The target was a stress-response A/B barrel domain-containing protein from Atheliaceae.

Target sequence: MTIYHILLIKFKPEATAEQRQDWVTRLIQLGKTIPAVKAVNTGKKIAGTYDKGWDEGAVLLFDNAEGLQEYLPHADHLAFIAQGSEIVIDGTVFDIDTSES

Starting nanobody binder, numbered sequentially along the chain: QVQLVESGGGLVQAGGSLRLSCAASGLDIVSYATGWFRQAPGKEREFVAAIRYLNSKEYADSVKGRFTISRDNSKNTQYLQMNSLKPEDTAVYYCAAGVGQYLRRPESYQYWGQGTQVTVSS

Structure prediction before any mutation:
């Protein structure tokens, strides 16, 4: 696997624990419904002073840039973003192509 | 079928303000990166401003502090508020929507409007 799609997000203060978990569950589901997504790595945040207030993080894996380009416009991905807009107030994405190092 | 329709362009005196609107149909803008590009006669299309659902906003240096991009998701519409307009802001302004990662690159946008003329007189 050669592409790391790294995601950090911040939830609205009023987002409940159940809403935050649902967001994570739906993210994991993308790895099950979108063939280009080879893995969705999530976990419990380890609190720290350098996290800049990010609440959640994940790494999605793709075989190559072509897979990432198939993922970005995929209907399930777009629906996930729209659903998440109710509770996600900020985020950032950082992509690494490990075949280029 | 996806359509992006710009409105709000026109003639304005230098120092004035205009608000451009871009109404989308056939897609839900909340899921897309959306932005504005402009093209003056004889020049290449240049980036103006863009916004992504994660509140990531970018502006060209030439408009930073004067222009503000925003969205109204309930109307499926994005806006460009243009204040302190200058003659060099004269151009056709295009609304764009796409899924690319690099907001300043035209290649990130798969859908484009027809454009609306903005003319700033001195």

All structures and changes in binding described here were computed, not measured.

## Variant 1: Y32I

Y32, in the binder's CDR1 loop, rested against L78 on a target helix. With Y32I, predicted binding went down. The variant had no reliable docked position and was dropped. Isoleucine is hydrophobic, but it may have lacked the reach and flat face of the aromatic ring.

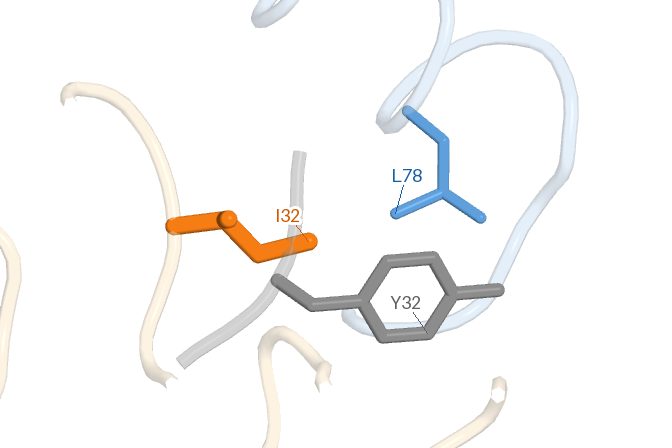
Y32I beside target L78, with the old side chain gray, the new one orange and target residues blue. Here and below, any dashes link polar atoms that lie close in one sampled model; the description keeps to bonds found in a majority of the models.

## Variant 2: N55D

The binder's N55, in CDR2, only grazed target I89. When N55D was introduced, the computed verdict was impaired binding. Its placement became uncertain, and N55 stayed. So light a contact explained little, though the added negative charge may have sat poorly near target D90.

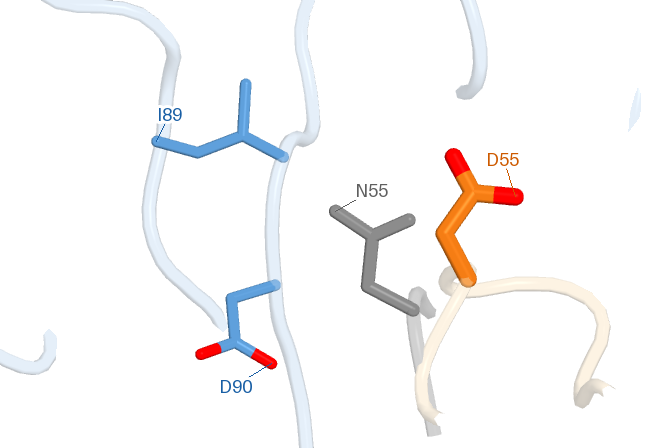
N55D laid onto the earlier design's pose, with target I89 and D90.

## Variant 3: Y53M

Y53 in CDR2 leaned on I81 of the target helix. For Y53M, predicted affinity increased greatly, making it the best design so far.

Methionine kept I81 and also reached target H77. Binder V30 now met S85, L54 met I9, and N55 hydrogen-bonded to the backbone of V88, while S31 lost touch with I81 and L54 with D90. The slimmer, flexible side chain probably let the loops settle more closely.

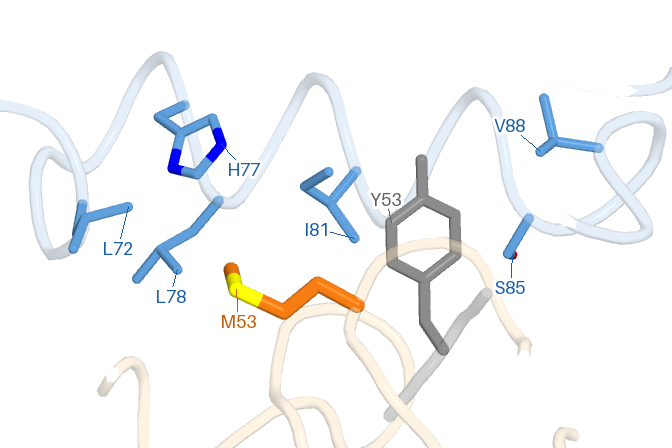
Y53M among target L72, H77, L78, I81, S85 and V88.

## Variant 4: V99T

V99 in CDR3 lay against target L72 and P73. Swapping in V99T left a binder predicted to be about as good as the Y53M design. Threonine held the same contacts, presumably because it shares valine's branched shape. Valine was retained.

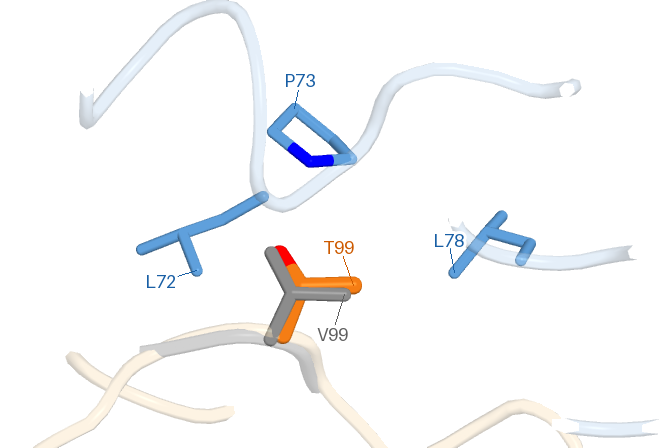
V99T with target L72, P73 and L78.

## Variant 5: S56D

S56 in CDR2 brushed D90 and G91 on a target strand. S56D was modeled and appeared to impair binding severely.

Aspartate still only brushed those residues, while binder V30, M53 and L54 lost target S85, H77 and I9, respectively. A larger, charged side chain beside D90 may have unsettled the neighboring contacts. Serine was kept.

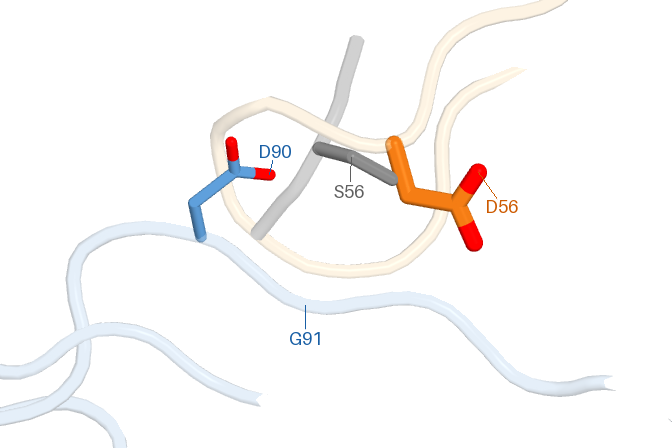
S56D next to target D90 and G91.

## Variant 6: S31V

S31 in CDR1 sat against target L78 and hydrogen-bonded to its backbone. The modeled complex suggested that S31V loosened binding greatly relative to the best design so far. No dependable arrangement emerged, and the replacement was discarded. Valine's branched side chain was probably too bulky so close to the helix.

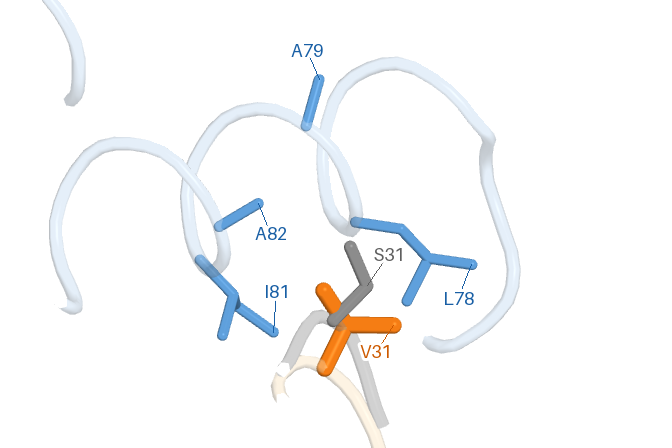
S31V with target L78, A79, I81 and A82.

## Variant 7: S56R

This replacement returned to binder S56 and its faint contact with target D90 and G91. With S56R, predicted binding fell steeply.

Arginine formed a salt bridge with D90 and a hydrogen bond to the G91 backbone, but the binder shifted. M53 left H77 and I81 for D90 and G91, and L54 lost I9. The new polar bonds apparently did not repay the lost packing. With either charge disfavored, the small, neutral serine stayed.

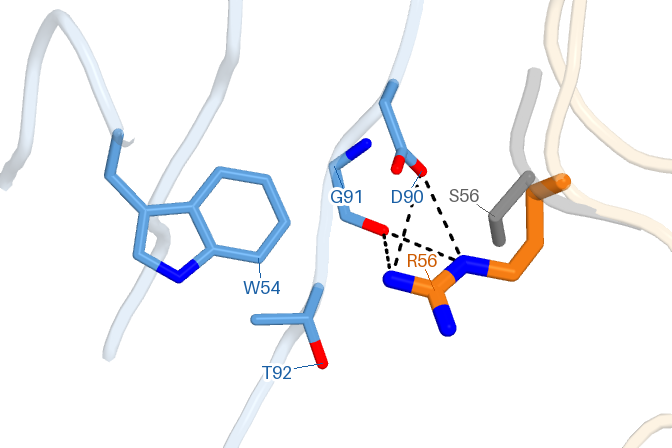
S56R with target W54, D90, G91 and T92.

## Variant 8: S31N

Binder S31, which touched target L78 and bonded to its backbone, became asparagine. The computed verdict on S31N was a large impairment. The complex could not be placed with confidence, and serine was kept. Asparagine can donate hydrogen bonds, so its resemblance in outcome to valine pointed to size as the problem.

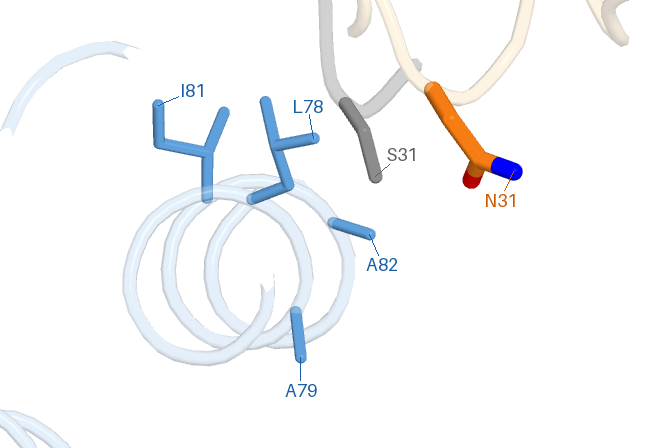
S31N with target L78, A79, I81 and A82.

## Variant 9: V30A

V30 in CDR1 contacted A82 and S85 on the target helix. For V30A, predicted affinity increased over the Y53M design, and the replacement was carried forward alongside M53.

Alanine kept A82 and gave up S85. The contacts alone did not explain the gain, though a smaller side chain may have eased the fit against the helix.

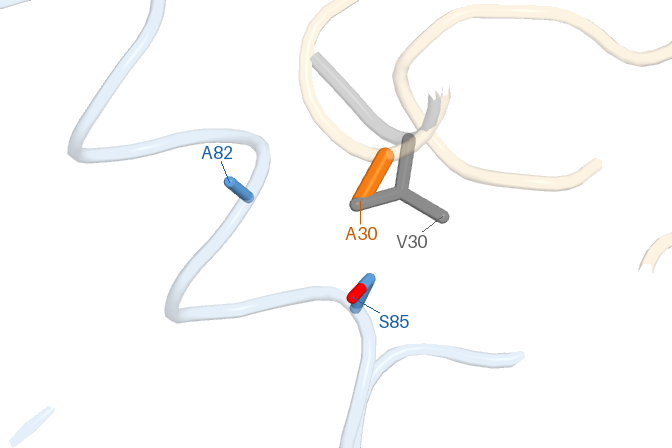
V30A facing target A82 and S85.

## Variant 10: Q101E

Q101 in CDR3 lay against target L72 and hydrogen-bonded to D95. Swapping in Q101E left a much weaker predicted binder than the best design so far. It had no trustworthy docked position and was set aside. Glutamate lacks glutamine's hydrogen-bond donor and would put a negative charge beside D95, probably turning attraction into repulsion.

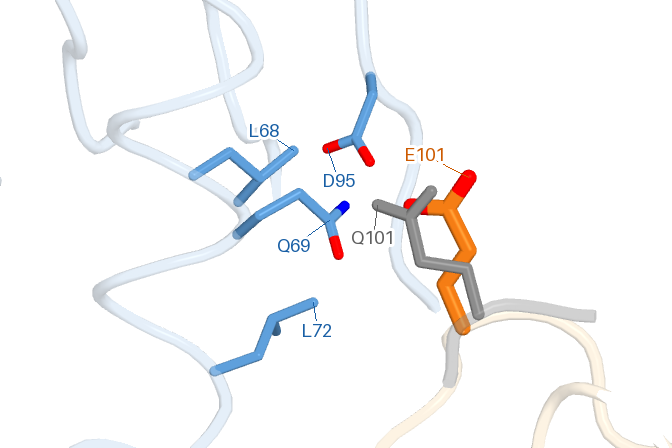
Q101E laid onto the earlier design's pose, with target L68, Q69, L72 and D95.

## Variant 11: S31A

S31A removed the hydroxyl from binder S31, the residue that touched and hydrogen-bonded to target L78. In the model, this appeared to leave binding essentially unaffected.

Alanine still touched L78 without the hydrogen bond, and binder L54 gained a backbone-to-backbone bond with target G91. Smallness therefore seemed to matter more than the hydroxyl, although the new bond may have offset a loss. S31 was retained.

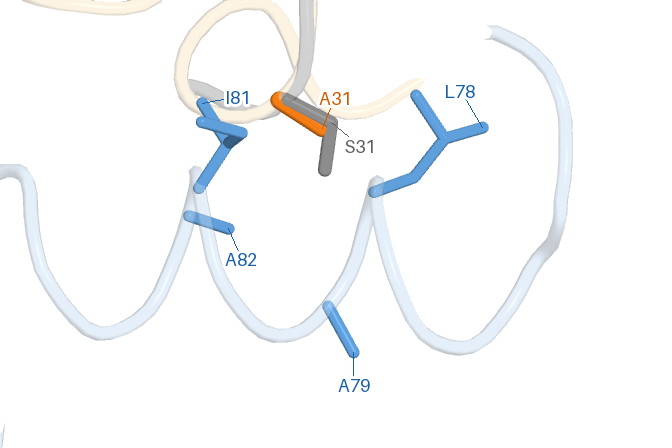
S31A with target L78, A79, I81 and A82.

## Variant 12: V99T

Binder V99, still against target L72 and P73, was replaced again, now with A30 present. The modeled complex suggested that V99T did not appreciably change binding. Both contacts persisted, so the added hydroxyl seemed tolerated without being useful. Valine stayed.

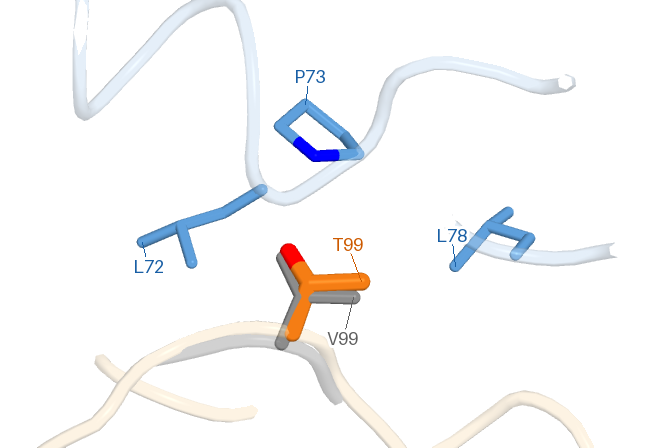
V99T beside target L72, P73 and L78.

## Variant 13: Y32D

Binder Y32, whose ring rested on target L78, became aspartate. With Y32D, predicted binding went down sharply. No convincing complex was found, and tyrosine was kept. A short, charged side chain is a poor partner for leucine, and together with Y32I this suggested a need for the large ring.

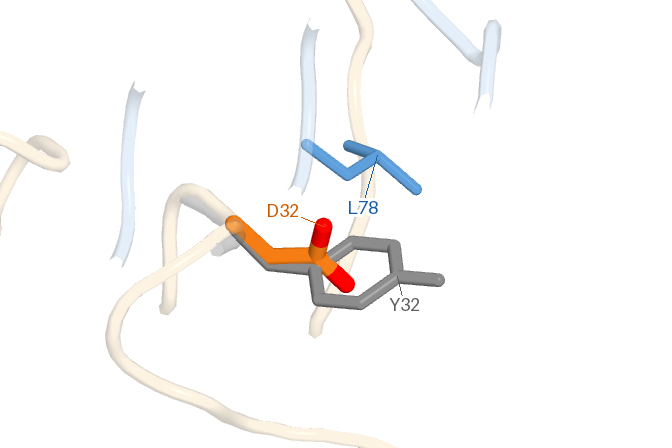
Y32D laid onto the earlier design's pose, with target L78.

## Variant 14: S31N

Binder S31, still bonded to the backbone of target L78, was changed to asparagine in the design carrying A30. The computed verdict was again strongly impaired binding. Placement was uncertain, and the variant was dropped. Shrinking the neighboring residue had apparently made no room for an amide.

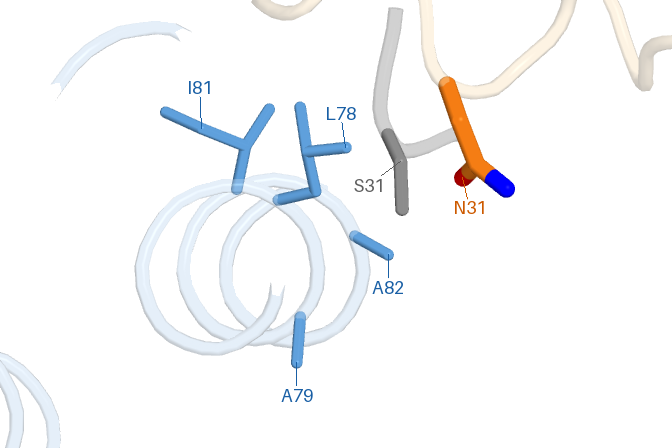
S31N near target L78, A79, I81 and A82.

## Variant 15: L54S

L54 in CDR2 nestled against I9 and G91 on the target's strands. For L54S, predicted affinity decreased greatly relative to the best design so far. The variant had no reliable docked position, so leucine stayed. Small, polar serine probably could not reach I9, removing a hydrophobic anchor for the loop.

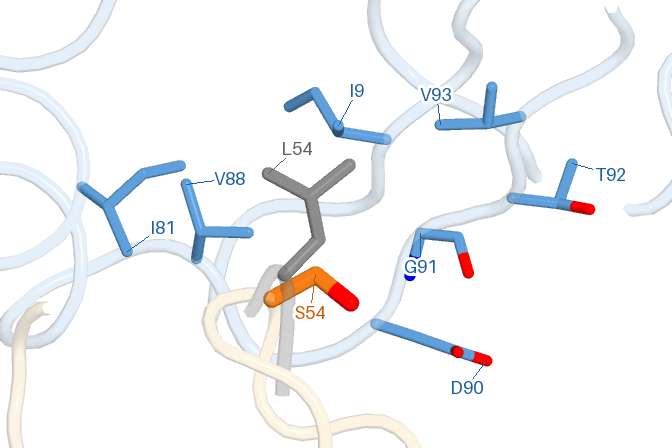
L54S laid onto the earlier design's pose, with target I9, I81, V88, D90, G91, T92 and V93.

## Variant 16: S31V

Valine was tried in place of binder S31, the partner of target L78, this time alongside A30. Swapping in S31V left a far weaker predicted binder. The arrangement was again doubtful and the replacement was discarded, consistent with space for little more than serine or alanine.

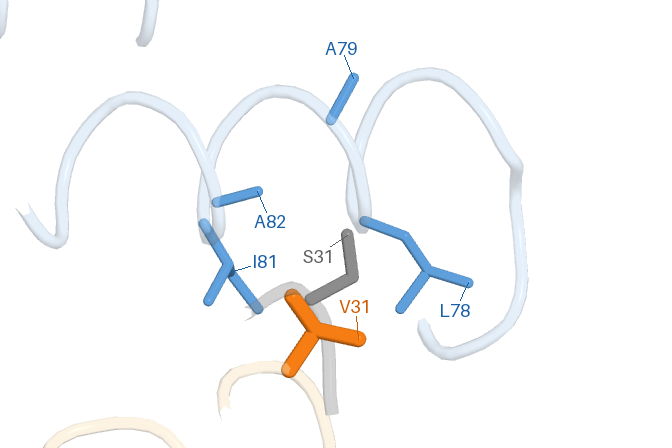
S31V near target L78, A79, I81 and A82.

## Variant 17: R52N

R52 in CDR2 had no consistent contact with the target. R52N was modeled and appeared to enhance binding, so it joined A30 and M53 in the best design so far.

Asparagine hydrogen-bonded to the backbone of target G91. Binder L54 gained backbone-to-backbone bonds with D90 and G91, and S56 bonded to D90. The shorter, neutral residue probably let CDR2 line up along the target strand.

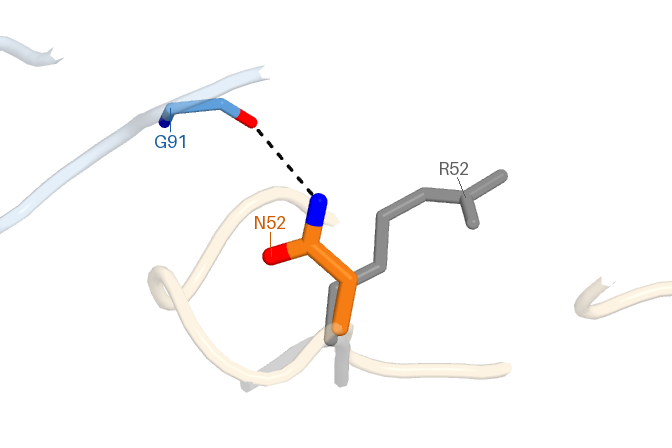
R52N beside target G91.

## Variant 18: D28E

D28 in CDR1 only skimmed target A82. The modeled complex suggested that D28E left binding about the same. Glutamate skimmed A82 just as lightly, and binder L54 picked up a contact with target T92. Lengthening a peripheral side chain of the same charge apparently mattered little, and D28 was kept.

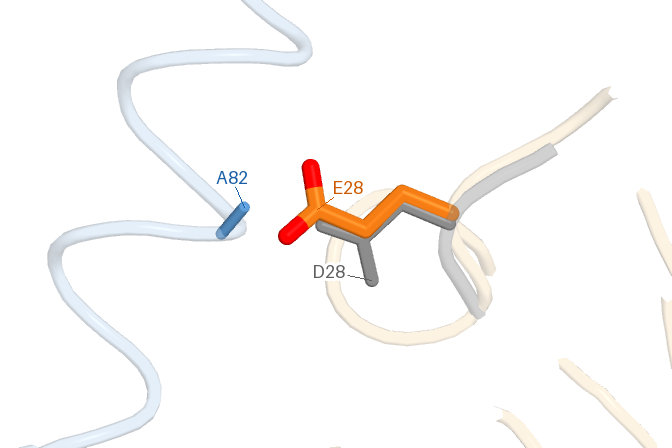
D28E near target A82.

## What the predictions favored

The best design overall carried V30A, R52N and Y53M. It was predicted to bind far better than the starting nanobody, with a confidently modeled interface.

Final sequence: QVQLVESGGGLVQAGGSLRLSCAASGLDIASYATGWFRQAPGKEREFVAAINMLNSKEYADSVKGRFTISRDNSKNTQYLQMNSLKPEDTAVYYCAAGVGQYLRRPESYQYWGQGTQVTVSS

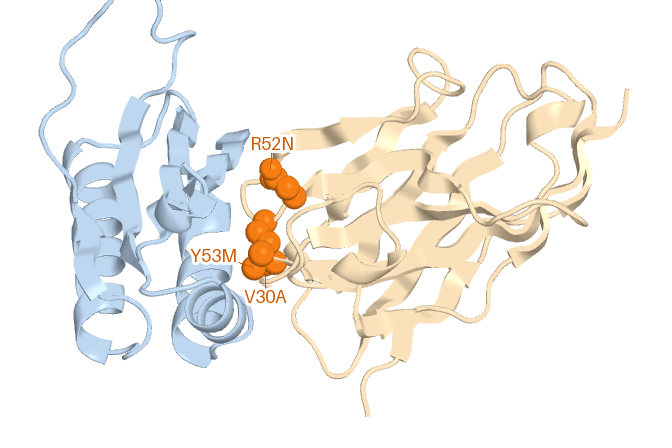
The whole final complex, with the target pale blue, the binder pale orange and side chains that differ from the start as orange spheres.

Against the target helix from H77 to A82, the predictions favored small binder residues: alanine at 30 and serine or alanine at 31. Beside them, they favored tyrosine at 32 against L78 and flexible methionine at 53 against H77 and I81.

Along the target's V88 to G91 stretch, they favored neutral hydrogen-bonding side chains, namely binder N52, N55 and S56, with hydrophobic L54 reaching I9 and pairing its backbone with the strand. In CDR3, valine or threonine at 99 suited target L72 and P73, and glutamine at 101 suited D95.

The predictions disfavored extra bulk at binder position 31, loss of the ring at 32 or the leucine at 54, and acidic residues at 55, 56 or 101, near the target's aspartates. They also disfavored arginine at 56, whose salt bridge came at the expense of the surrounding packing.